Designing a nanobody against Dictyostelium mgp4

The target was GTPase activating protein homolog 4 (mgp4) from Dictyostelium discoideum: IPIEEIMFKQKSKFPNLDIPYILVLLVNLIKKLDNGMGMKTEGIFRIPGHTSEVNALKKLINEQGEYQFPPDLYSIHPIASLLKLWLREMPQPLIPNYVYDKSLECQSIEEFIVFFKFLPASNQKIITYLAGFLNELVQPDNVVTSKMNLDNVAMVFAPSFLRCDSQDMILANVDREKTLVKLIIEGYLKLS

The starting nanobody, numbered sequentially along its chain, was: EVQLVESGGGLVQPGGSLRLSCAASGFTFSDYAMGWFRQAPGQEREFVAWITWDSGETDYSDSAKGRFTISRDNAKNTVYLQMNSLKPEDTGVYFCAASRDYYTEGDFYDYWGQGTQVTVSS

Folding the sequences together gives this model.
Amino acid sequence: IPIEEIMFKQKSKFPNLDIPYILVLLVNLIKKLDNGMGMKTEGIFRIPGHTSEVNALKKLINEQGEYQFPPDLYSIHPIASLLKLWLREMPQPLIPNYVYDKSLECQSIEEFIVFFKFLPASNQKIITYLAGFLNELVQPDNVVTSKMNLDNVAMVFAPSFLRCDSQDMILANVDREKTLVKLIIEGYLKLS
Amino acid sequence: EVQLVESGGGLVQPGGSLRLSCAASGFTFSDYAMGWFRQAPGQEREFVAWITWDSGETDYSDSAKGRFTISRDNAKNTVYLQMNSLKPEDTGVYFCAASRDYYTEGDFYDYWGQGTQVTVSS
């Protein structure tokens, strides 16, 4: 479902929320689970959730709406997997294809901002929200336990932010996409 | 040039075993998750198994679980599918696929092999 349609449908229940509620739900679950230690989980976002658990969560959200995740029933890995998957399944990537090539040329967050401020408002807000979360995730006090540093997180999240539409360029752009996501995470304060 | 080349398919009797291999080249193999998919005649392609990057975490479709084992050898740039207790419904073309993340949805995989035929028939 396109972001605009999601925001329209949720408006009556969440009139003051400017990003899809599912993102807030999943991020908050990650932060609160395991007695507040969710972001310190070893291999978070790299170790997969079991497919059956991810599919069960996805079905629950699609059929029941959004909430009532019993914390004891779900582990971190299926929730982290679902967050990445939800972003990947969007009809359009967070960084739209019309700025894809230009975005990969960026060497600083300031260069990214040149076109970021012209993206749809929803895209801007989602990118900023995720970048802030990922910046928190990669802080040293989390990384010492999770083993997921900035490079690791940028690599596993690149497919959630960007989609290369040219098969010939996918391999050539892997490291460039990672580099861009690192810039966004490191520079997230400048996006707002 | 990225290439994924499957081998090891063939004709086998029910209850038999086959080991499929997929040799990869043209990319940093250890950075990619690998998947096996299959397609029977007249059917949609379906997920069989995936294996993560260097960690080797795995998962399987319900029909494969307990009978099939996916593995990888990053030194040889090769992913394997050991198929035991084969049944006629396992018949189809088996494809290896590569992506930067693990998915059950085949449309999210970046690179595909040409496939190898597996036929389970008495």

All structures and binding effects here were computed, so experiments might show something different.

The first variant was W50F/E105P, and in short, predicted binding was probably worse. In the binder's CDR2, W50 had rested against target P48 and hydrogen-bonded to target T51. Phenylalanine kept the packing but, lacking the indole NH, lost the bond. Binder position 105 in CDR3 made no lasting contact either way, though proline may have constrained the loop. The starting design remained the baseline.

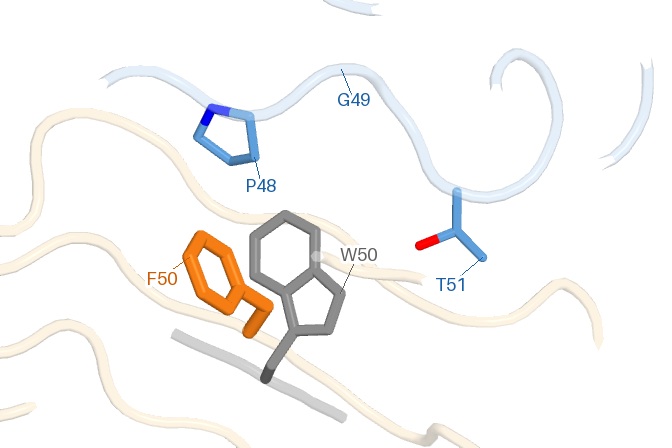
W50F near target P48, G49 and T51, with the old side chain gray, the new one orange and target residues blue. Only one of the repeated predictions is pictured each time, with dashes for its possible hydrogen bonds; only those that persist from model to model count as bonds in the text.

The D54Y substitution seemed to hurt predicted binding. Binder D54, also in CDR2, had formed a salt bridge with target R46, which the tyrosine only grazed. Elsewhere, binder F108 gained a backbone hydrogen bond to target R88, and binder Y111 lost contact with target I170. Giving up the charge pair was the likeliest cost.

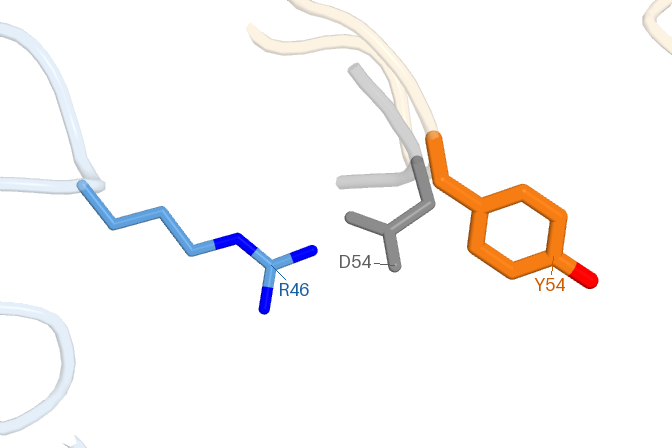
D54Y beside target R46.

What W50F/S55Y did to modelled binding was improve it. Binder F50 again kept target P48 and lost the bond to target T51, while Y55 lay against target R46, where serine had made no stable contact. Aromatic rings suit the flat guanidinium of arginine, so this plausibly helped, although S55Y was not tested alone. The pair became the baseline.

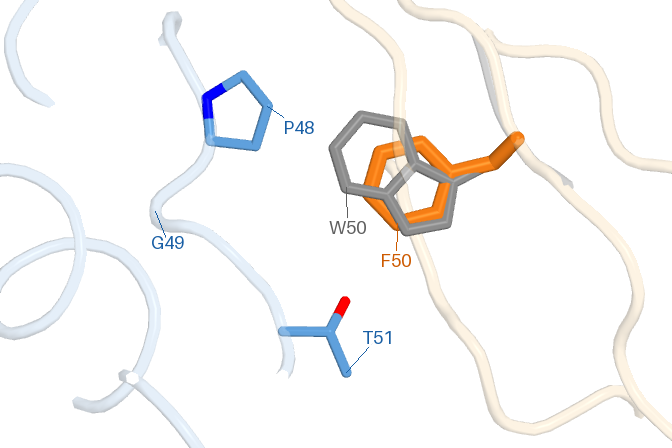
W50F with target P48, G49 and T51.

F108Q left the binder's predicted hold far looser. In CDR3, F108 had packed against R88 and E89 on a target helix. Glutamine still touched R88 and hydrogen-bonded to it, but no longer covered E89. Binder Y55 gained a hydrogen bond to target R46, and binder E105 formed a salt bridge with target K58 while approaching the like-charged target E89. The new polar bonds apparently could not replace a ring lying across two long side chains.

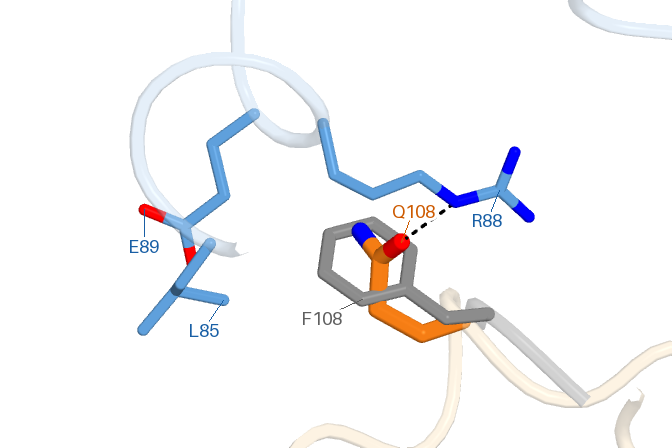
F108Q among target L85, R88 and E89.

Against the target, Y55R made for a slightly better binder in the prediction. Arginine kept the packing against target R46, despite bringing two positive charges together. Guanidinium groups can stack, and the binder's nearby D54 and E57 may have eased the repulsion, but the contacts did not clearly explain the gain. R55 was carried forward.

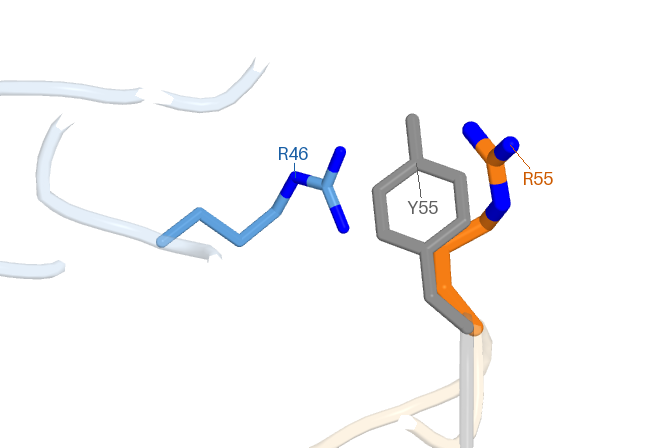
Y55R next to target R46.

For Y32W/R55S/Y109F, the short version was far worse predicted binding. Binder Y32 in CDR1 had touched target L171 and binder R55 had touched target R46, while Y109 in CDR3 had no regular partner. The variant could not be placed reliably on the target, so there were no trustworthy new contacts to explain the loss.

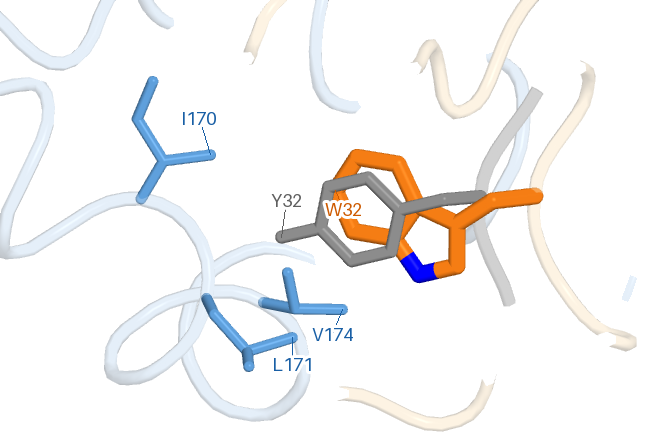
Y32W with target I170, L171 and V174.

The D59T/R100Q/D110T change appeared to hurt computed binding badly. Binder D59 had hydrogen-bonded to the backbone and side chain of target T51. In CDR3, R100 had leaned on target V174 and paired with target E177, while D110 had met target I170 and made a backbone hydrogen bond to target Q167. No dependable pose emerged. Removing three charges probably disturbed several anchors at once.

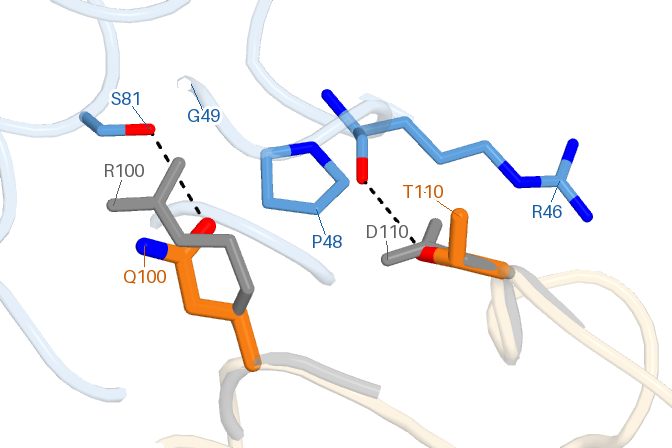
R100Q/D110T, with the old binder overlaid on the new pose near target R46, P48, G49 and S81.

What E57W/R100T/D101M/T104S/F108K did to expected binding was reduce it sharply. Binder E57, R100 and D101 had formed salt bridges with target R46, E177 and K84, respectively, and all three lost their charge. Binder T104 had touched target T51, and a lysine now replaced the ring beside the positive target R88. The new placement was uncertain, and no single substitution could be blamed.

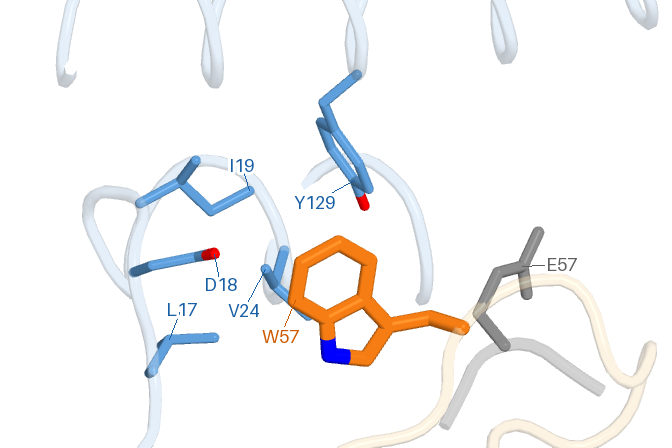
E57W, with the old binder overlaid on the new pose near target L17, D18, I19, V24 and Y129.

S30D/Y32W/F50Y/R55S/D110E left the modelled hold tighter, and became the baseline. The contacts offered little explanation. Binder W32 and Y50 met target L171 and P48, respectively, as their predecessors had, and binder E110 retained target Q167 and I170. Binder D30 made no persistent contact, and S55 gave up the packing on target R46 along with the like-charge encounter. Since Y32W and R55S were tolerated here, suspicion for the earlier loss fell on Y109F, although the accompanying substitutions might have compensated for them.

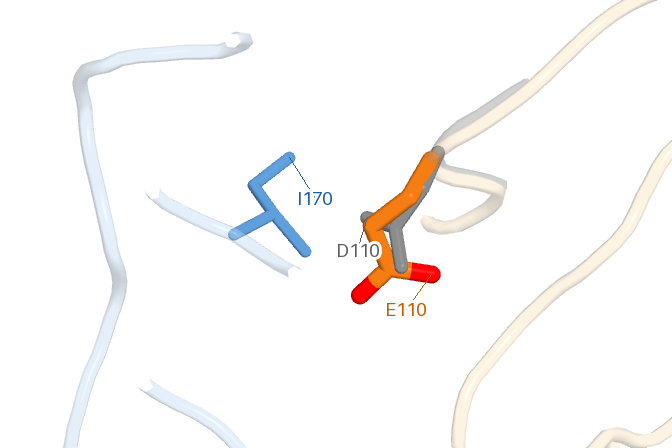
D110E beside target I170.

T52D/W53V/F108D made for a far worse predicted binder, with no reliable pose. Binder T52 had sat against target P48, W53 against target R46 and V156, and F108 against target R88 and E89. Removing two large rings probably stripped away useful packing, and an aspartate at binder position 108 could also have repelled target E89.

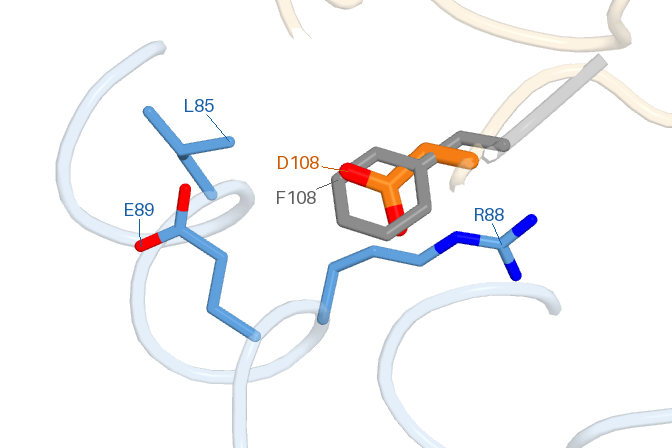
F108D with target L85, R88 and E89.

The short version for S99A/G106D/E110D was better predicted binding, and all three CDR3 substitutions were kept. Binder positions 99 and 106 had no consistent target partner before or after, and D110 preserved the contacts with target Q167 and I170. The only addition was a seemingly unfavorable approach of binder E105 to target E89. An effect on loop shape was possible, but the contacts did not account for the improvement.

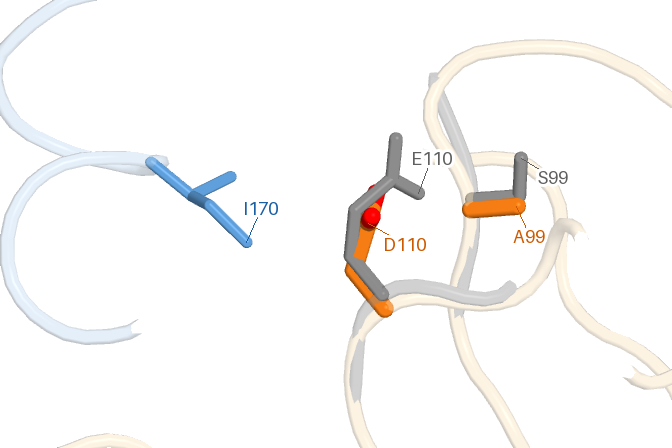
E110D and S99A, shown with target I170.

The E57D/E105Q/D106G change seemed to do essentially nothing to computed binding. The shorter binder D57 kept target P48 but lost target I47, while binder Q105 replaced the like-charge encounter with target E89 by a hydrogen bond. Binder position 106 still had no regular partner. Gains and losses may have cancelled, and the baseline stood.

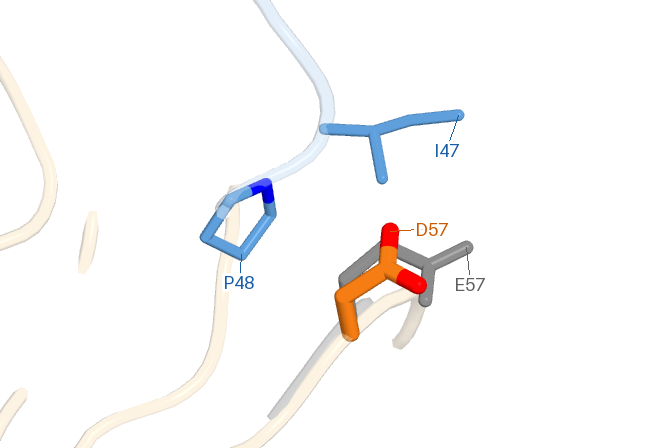
E57D near target I47 and P48.

What D59G/R100T/F108W did to predicted binding was reduce it greatly. It removed the binder side chains that had bonded to target T51 and E177, and enlarged the ring facing target R88 and E89. With three changes and no credible pose, it remained unclear whether tryptophan alone would have fitted.

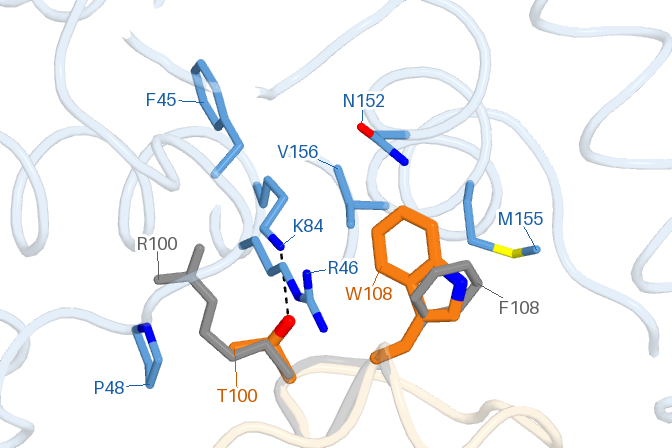
R100T/F108W, with the old binder overlaid on the new pose near target F45, R46, P48, K84 and V156.

G26V/S55Q left the expected hold looser. Binder position 26 in CDR1 only brushed target L171 either way, and Q55 lost the serine's faint contact with target R46. Binder F27 came away from target L171 and binder E1 approached the like-charged target D168, although binder W32 and F108 gained packing on target V174 and L85, respectively. Replacing a flexible glycine may have rearranged CDR1 unfavorably.

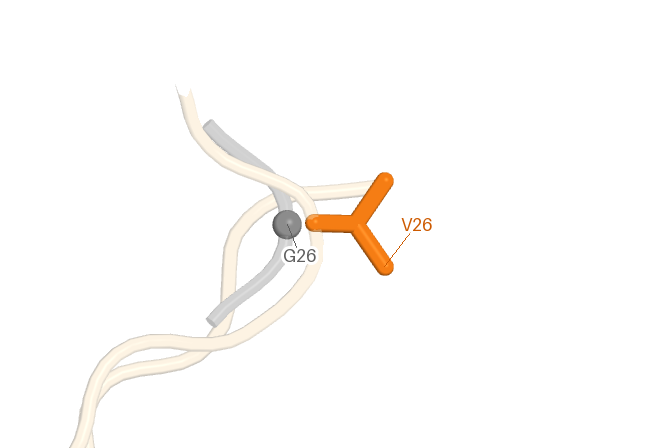
G26V, with no target residue close enough to be drawn.

The best design was therefore the baseline reached with S99A/G106D/E110D. It differed from the start by S30D/Y32W/W50Y/S99A/G106D, had a confidently modelled interface and was predicted to bind far better. Its sequence was: EVQLVESGGGLVQPGGSLRLSCAASGFTFDDWAMGWFRQAPGQEREFVAYITWDSGETDYSDSAKGRFTISRDNAKNTVYLQMNSLKPEDTGVYFCAAARDYYTEDDFYDYWGQGTQVTVSS

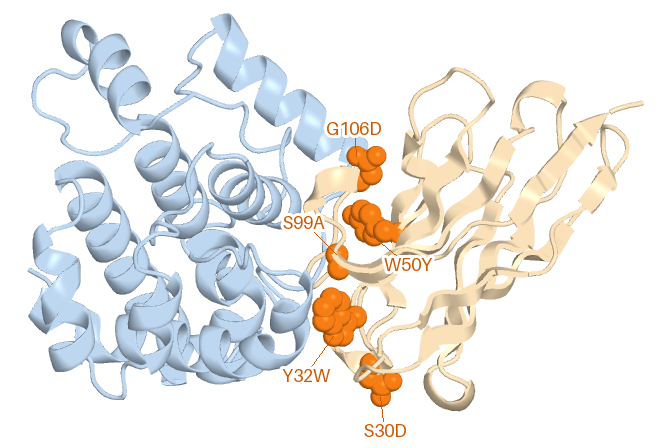
The final complex, with the target pale blue, the binder pale orange and side chains that differ from the start as orange spheres.

The predictions favored a CDR2 that covered the target's R46 to T51 stretch: an aromatic at binder position 50 on target P48, alongside binder T52 and E57, with W53 on target R46 and V156, an acid at 54 paired with target R46, and D59 bonded to target T51. In CDR3 they favored keeping R100 and D101 opposite target E177 and K84, Y102 against target P48 and S81, Y103 and F108 over target R88, and an acid at 110 beside target I170. In CDR1, F27 supplied packing on target L171, while binder position 55 tolerated quite different side chains. The clearest things to avoid, each tested alone, were trading binder D54's charge for a ring and binder F108's ring for a polar side chain. Combinations that removed binder R100 along with other anchors were also strongly disfavored.